# Reshaping an antibody against a cupin barrel protein

The starting design is an antibody Fv, a heavy and a light variable domain, set against the strands and loops of a Cupin 2 conserved barrel domain-containing protein from Rhodospirillales. Every structure and binding outcome here comes from computational prediction, not measurement.

Target sequence: MSVQAYHQSLETKGYDAPVEKTWTPHRLNDTHTHDVDLYLYILDGEMTVSGPGYSTVCRPGDTIEVPGSQDHVEQVGDQGVRFLVATRPAGA

Starting design: VH: QVQLQESGPGLVAPSQSLSITCTVSGFDLSSAFVNWVRQPPGKGLEWLGMIRFNGETYYNSALKSRLSISKDNSKSQVFLKMNSLHTDDTARYYCARQKNNALDYWGQGTTLTVSS VL: DIVLTQSPASLSASVGETVTITCRASGNIEDILAWYQQKQGKSPQLLVYSADNLADGVPSRFSGSGSGTQYSLKINSLQPEDFGSYYCQHNNGGSWTFGGGTKLEIK

A model of the two together, with the target as the first chain:
């Protein structure tokens, strides 16, 4: 997906304006949840989002939505990751 | 309620091997991370290693050649093995559950004494 | 690997005082820092995770703060049950590290 398509989809999906984040190599966010739904777009590097029975590797141009109540793990790759993240109220 | 309990040999001779079992309840090992930490008498905490929900293991680099961590999800047990023991390995050994990048539940620990 | 340096190594304070313990990381740890309390003869207990989130059941007189490489644990209005040792901790996908500890003695 292009970054322009990601930005256009924010209004359709009801997400707020995104924020750019950069996380360092090898960072682990272990099992957690969020109070909000998240919508990510990977700009550079790599991040794996996983949980019991699933694992999704996200690379530049990939998107992923993470529901607010869902347990998950985030593992940053060897080169770090730079990404956009937008939020909306959980269950919105 | 979440509980962890360590069970080990207590006293071991130098050059022998250590085996400690961590029995857990109140959570599912197939979706959890578990860590091993030790504390020599009067000293601080030293991380030994961990096992992830999917069975991947990671170890303290200084001890890696002597350590092995495994688990049995169906028995709710995590195992620590350490070879080639020295008297410096005398410590209290803990297992602990990992969540939110922290160790939120700890066992009571089991003491290992390495003495000839 | 990240090294955590705690200070002070020991400290004495009276009941009712406010104390601050610090933890310095050798590189940016992005708020991935936890604090533990260990009373004599007991297992460690989690106080704070992710730099500033209080663990369940921990009294509100405890608080964590900081960012980047500099982090602190603050204990307001010390109680007799607060004496013991305090440790900071960081982790990533492949390693864990603890600070050297701070022994808090109540006068």

Numbering runs sequentially along each chain, and antibody residues are marked heavy or light.

In CDR-H3, heavy Q98, N100 and N101 converge on target D30 with hydrogen bonds. Beside them, heavy F33 rests against target V73, heavy F53 lies over target G51, and heavy R52 hydrogen-bonds to target Q75. The light chain covers the preceding stretch of the target: light E30 engages T24 and R27, light I32 leans on R27, and light N92 and G93 meet H26.

## 1. Heavy S31->D / heavy N101->S / light I32->V

Heavy S31, in CDR-H1, grazes target T31 and P52. Heavy N101 hydrogen-bonds to the backbone of target L28 and D30, and light I32, in CDR-L1, contacts target R27.

On a quick pass, the prediction is that this trio badly hurts binding. No reliable pose emerges. Shorter side chains may fall short of the target backbone and R27, but the three effects cannot be separated.

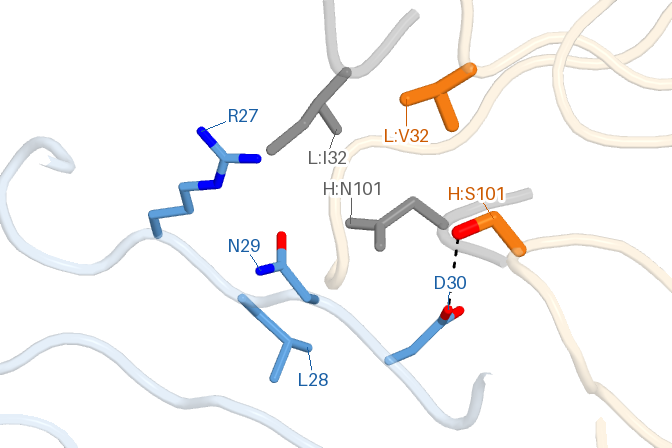
Heavy N101->S and light I32->V near target R27, L28, N29 and D30, with old side chains gray, new ones orange and target residues blue. Only one of the repeated predictions is pictured each time, with dashes for its possible hydrogen bonds; the text counts only contacts that most of the models share.

## 2. Heavy N101->K / light I32->S / light N91->I

Heavy N101 and light I32 hold the same contacts, while light N91, in CDR-L3, only brushes target L28.

Should the binder carry these substitutions, its predicted affinity will fall. Heavy K101 keeps its main-chain bond to target D30 but loses the bonds to the target backbone, and neither new light residue makes lasting contact. The pose shifts, bringing heavy S31 and F33 new contacts while parting heavy R52 from target Q75. Plausibly, lysine cannot replace a compact amide that both donates and accepts hydrogen bonds.

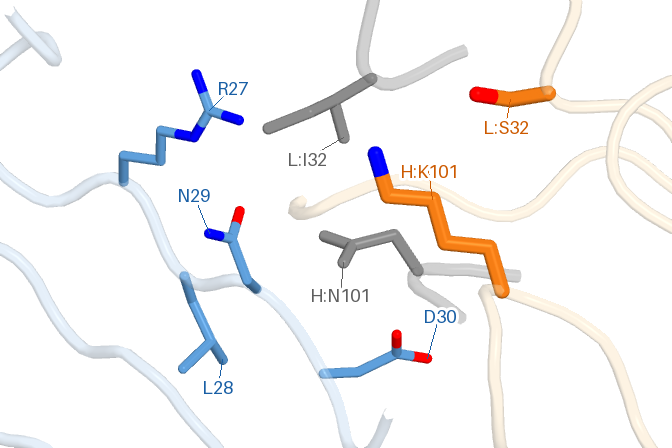
Heavy N101->K and light I32->S beside target R27, L28, N29 and D30.

## 3. Heavy K99->R

Heavy K99, in CDR-H3, makes only glancing contact with target D30 and T31.

As a result of this substitution, predicted affinity is gained, and the variant becomes the best design so far. Heavy R99 lies against target T31 and forms a salt bridge with target D71. Heavy N100 adds a backbone bond to T31, and heavy F33 and N101 settle against D30, although light N92 leaves target H26. The charge is unchanged, so arginine's reach and broad guanidinium group probably make the difference.

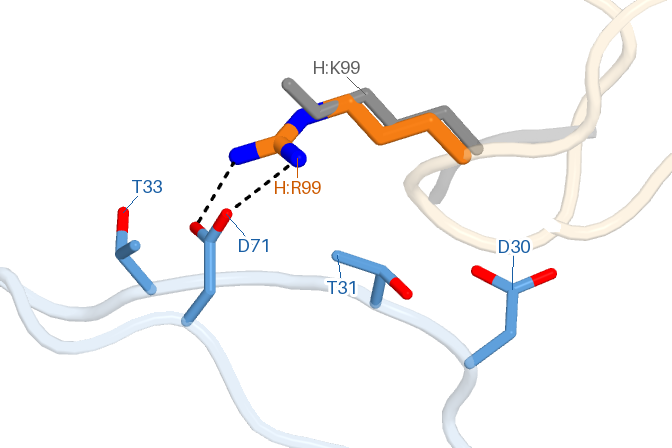
Heavy K99->R among target D30, T31, T33 and D71.

## 4. Heavy F33->M

The ring of heavy F33, in CDR-H1, now spans target D30 and V73.

Flagging this one, the prediction is probably looser binding than the best design so far. Methionine keeps D30 but misses V73, and heavy S31 loses touch with target P52. A flexible chain seems to cover this patch less well than a flat ring, so phenylalanine stays.

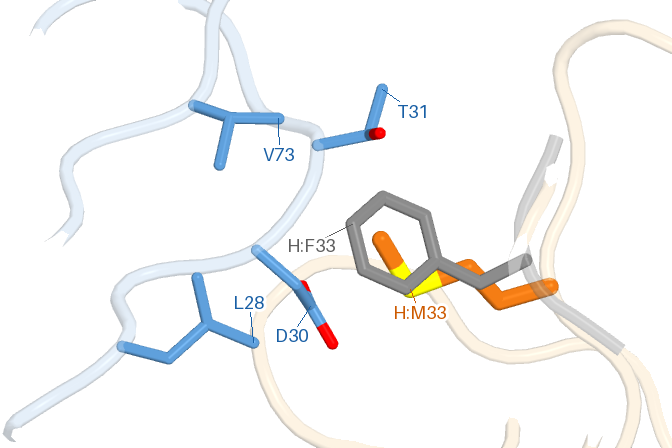
Heavy F33->M facing target L28, D30, T31 and V73.

## 5. Heavy F53->P / heavy D104->N / light G93->S

Heavy F53, in CDR-H2, touches target G51 and V73, while heavy D104, in CDR-H3, has no persistent contact. Light G93, in CDR-L3, pairs backbone to backbone with target H26.

The model output is improved binding, and all three are carried forward. Light S93 keeps the pairing and adds a hydroxyl bond to the H26 backbone. Neither heavy P53 nor N104 engages the target, so the old ring is evidently dispensable here. The added bond is an attractive explanation, but loop stiffening or the removed charge could also contribute.

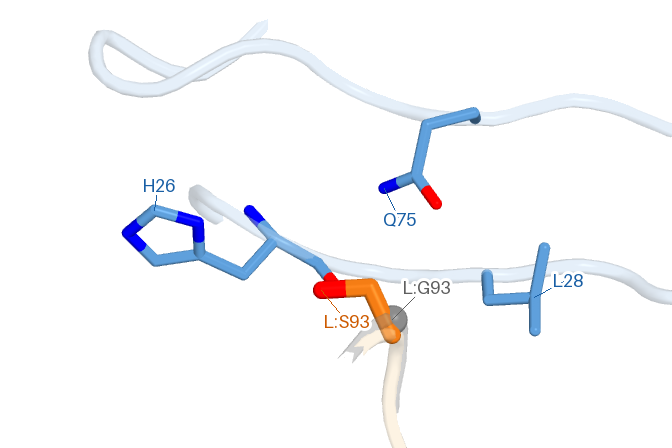
Light G93->S near target H26, L28 and Q75.

## 6. Heavy S31->G

Heavy S31 now just skims target T31.

In silico, this variant's affinity is on par with the best design so far. Glycine skims T31 too, suggesting that the hydroxyl contributes little. Serine is retained.

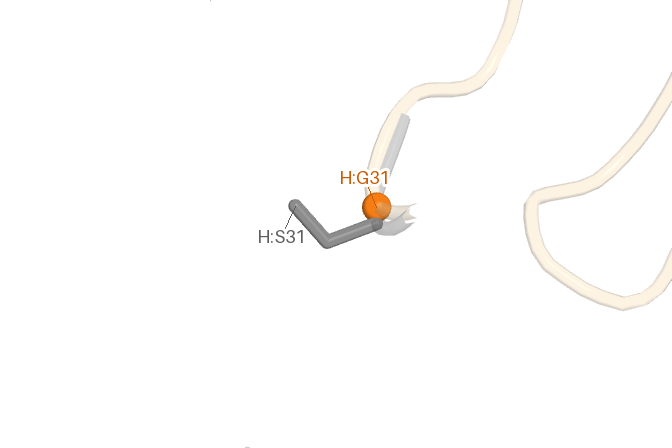
Heavy S31->G, with no target residue close enough to draw.

## 7. Heavy R52->N / light G94->L / light W96->S

Heavy R52, in CDR-H2, hydrogen-bonds to target Q75. Light G94 and W96, in CDR-L3, have no consistent target contact.

At first look, predicted binding suffers severely, and the complex cannot be placed with confidence. Asparagine may be too short to reach Q75, and losing tryptophan may undermine the heavy–light packing that supports the loops. Neither idea is tested alone.

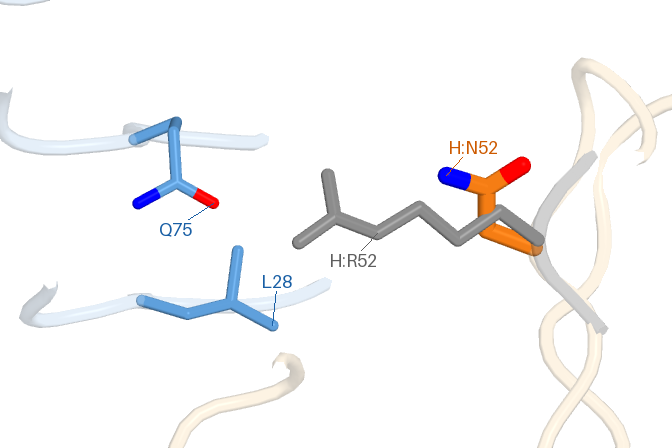
Heavy R52->N, laid onto the earlier design's pose, near target L28 and Q75.

## 8. Heavy S30->A / heavy Q98->S / light G94->L

Heavy Q98 both hydrogen-bonds to target D30 and rests against it. Heavy S30, in CDR-H1, and light G94 stay clear of the target.

With these substitutions aboard, affinity is expected to rise, and this becomes the best design so far. Heavy S98 keeps the D30 bond with less bulk, while heavy A30 remains out of contact. Light L94 lies against target H26, and light S93 now touches target Q75. Covering the histidine ring and easing crowding around D30 could both help. Leucine is clearly tolerated here, which points toward the other substitutions in step 7.

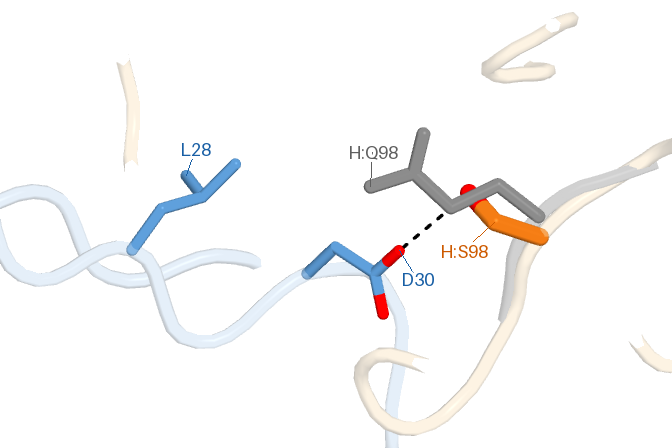
Heavy Q98->S beside target L28 and D30.

## 9. Heavy F33->Y / heavy R99->H / light E30->A

Heavy F33 covers target D30 and V73, and heavy R99 engages target T31 and D71. Light E30, in CDR-L1, lies along target W23, T24 and R27, hydrogen-bonding to T24 and forming a salt bridge with R27.

Much of the predicted affinity is lost, and the pose moves. Heavy Y33 retains only V73, heavy H99 retains only T31, and light A30 scarcely reaches R27. Histidine is short and mostly neutral, and alanine has no polar group, so the loss of ionic anchors on both chains is a likely cause.

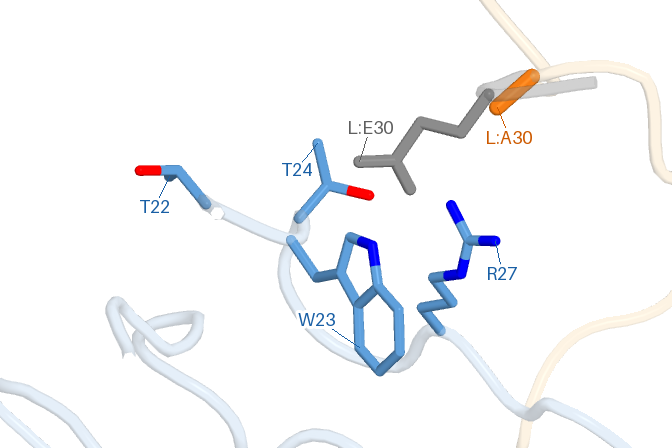
Light E30->A opposite target T22, W23, T24 and R27.

## 10. Heavy F33->R / heavy N101->E / light S93->V

Heavy F33 sits over target D30 and V73, heavy N101 binds the backbone of target L28 and D30, and light S93 meets target H26 and Q75.

This set is flagged as probably far looser than the best design so far, with no trustworthy pose predicted. Glutamate would bring negative charge beside D30, arginine would put charge against V73, and valine lacks serine's hydroxyl. Any of these might be responsible.

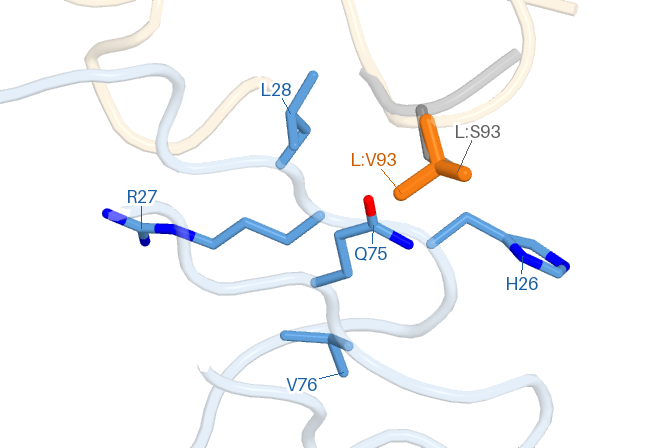
Light S93->V near target H26, R27, L28, Q75 and V76.

## 11. Heavy D28->S / heavy P53->K / heavy S98->Q

Heavy D28, in CDR-H1, and heavy P53 make no regular contact, while heavy S98 hydrogen-bonds to target D30.

The model reports sharply impaired binding. Heavy S28 stays away, heavy K53 grazes target S50, and heavy Q98 recovers its original contacts as heavy F33 loses D30. Glutamine may crowd that ring, or removing proline may loosen CDR-H2, but these modest contact changes do not explain so large a drop.

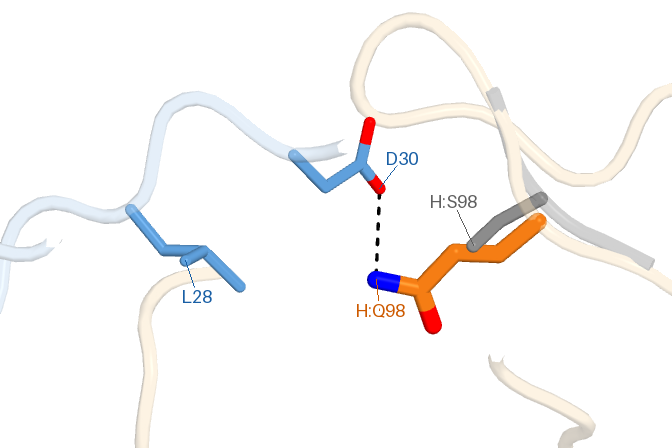
Heavy S98->Q next to target L28 and D30.

## 12. Light I32->P

Light I32 leans against target R27.

In silico, affinity declines relative to the best design so far. Proline loses the contact, and light S93 slips off target Q75. Light D31 gains a salt bridge with R27, apparently without compensating. Isoleucine probably supports the arginine's aliphatic stem, though proline may also distort the loop.

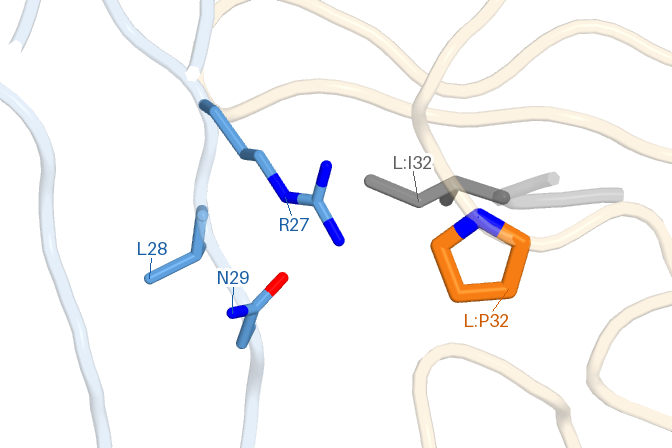
Light I32->P beside target R27, L28 and N29.

## 13. Heavy F33->W / heavy N101->L / light E30->M

These positions hold target D30 and V73, the L28 and D30 backbone, and the stretch around T24 and R27, respectively.

A quick reading of the prediction is that binding is heavily damaged, and no dependable pose is found. Leucine and methionine roughly preserve size but give up the polar groups, suggesting that shape alone is insufficient. Tryptophan's bulk may add to the trouble.

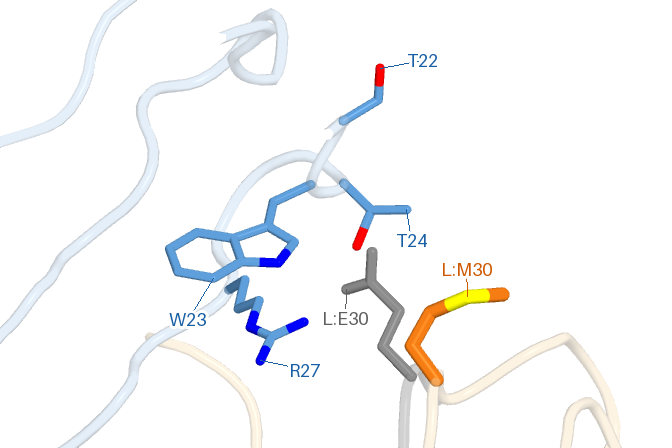
Light E30->M, laid onto the earlier design's pose, near target T22, W23, T24 and R27.

## 14. Heavy D28->S

Heavy D28 lies outside the contact surface.

Should the binder carry serine here, its predicted affinity will hold steady. Serine makes no contact either, and aspartate is kept. The drop in step 11 therefore probably traces to heavy K53, heavy Q98 or both.

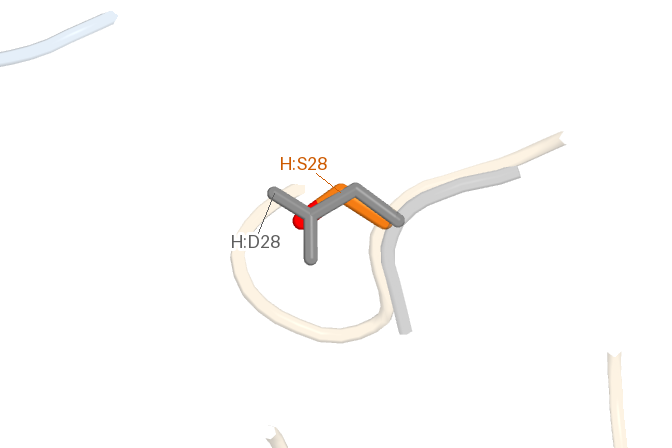
Heavy D28->S, with no target residue near enough to show.

## 15. Heavy F33->W / heavy S98->Y / light L94->H

Heavy F33 and S98 both meet target D30, with F33 also reaching V73, and light L94 covers target H26.

With this combination, a great deal of predicted affinity is lost, and the model finds no convincing arrangement. Larger rings crowded around D30 may overfill the site, though the histidine's share is unknown.

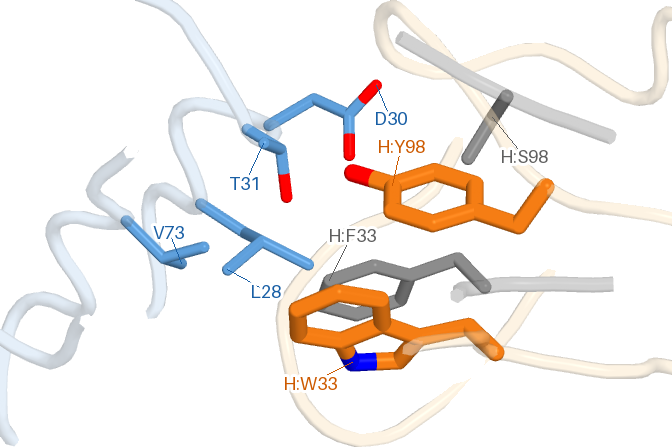
Heavy F33->W and heavy S98->Y around target L28, D30, T31 and V73.

## The final design and what the target wants

The best design overall comes from step 8. It carries heavy S30->A / F53->P / Q98->S / K99->R / D104->N and light G93->S / G94->L. It is predicted to bind far better than the start, with a confidently modelled interface.

Final design: VH: QVQLQESGPGLVAPSQSLSITCTVSGFDLASAFVNWVRQPPGKGLEWLGMIRPNGETYYNSALKSRLSISKDNSKSQVFLKMNSLHTDDTARYYCARSRNNALNYWGQGTTLTVSS VL: DIVLTQSPASLSASVGETVTITCRASGNIEDILAWYQQKQGKSPQLLVYSADNLADGVPSRFSGSGSGTQYSLKINSLQPEDFGSYYCQHNNSLSWTFGGGTKLEIK

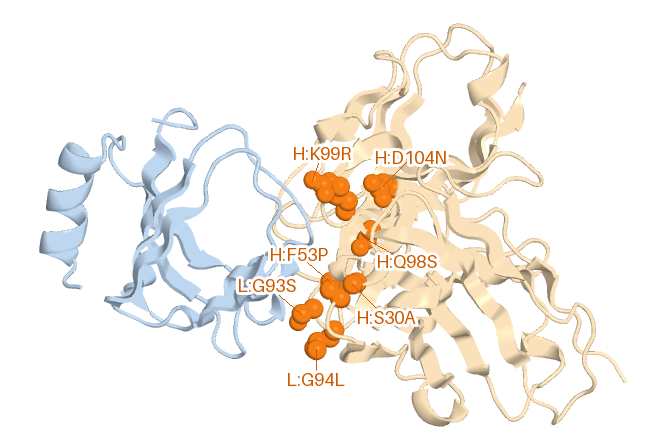
The whole final complex, with the target pale blue, the binder pale orange and side chains that differ from the start as orange spheres.

The predictions favor a compact polar grip around target D30: a small hydrogen-bonding residue at heavy 98, backbone bonds from heavy N100, and asparagine at heavy 101. They favor opposite charges on either side, with arginine at heavy 99 for target D71 and glutamate at light 30 for target R27 and T24. Phenylalanine at heavy 33 covers target D30 and V73, isoleucine at light 32 supports R27, and heavy R52 reaches Q75. Serine and leucine at light 93 and 94 suit target H26.

Single substitutions support heavy R99, heavy F33 and light I32 most directly, while the other preferences rest on combinations. Heavy 28 and 31 look tolerant of the small replacements tried. The predictions argue against extra bulk or negative charge beside target D30, against shortening the side chains that hold R27, and against trading polar anchors for hydrophobic ones.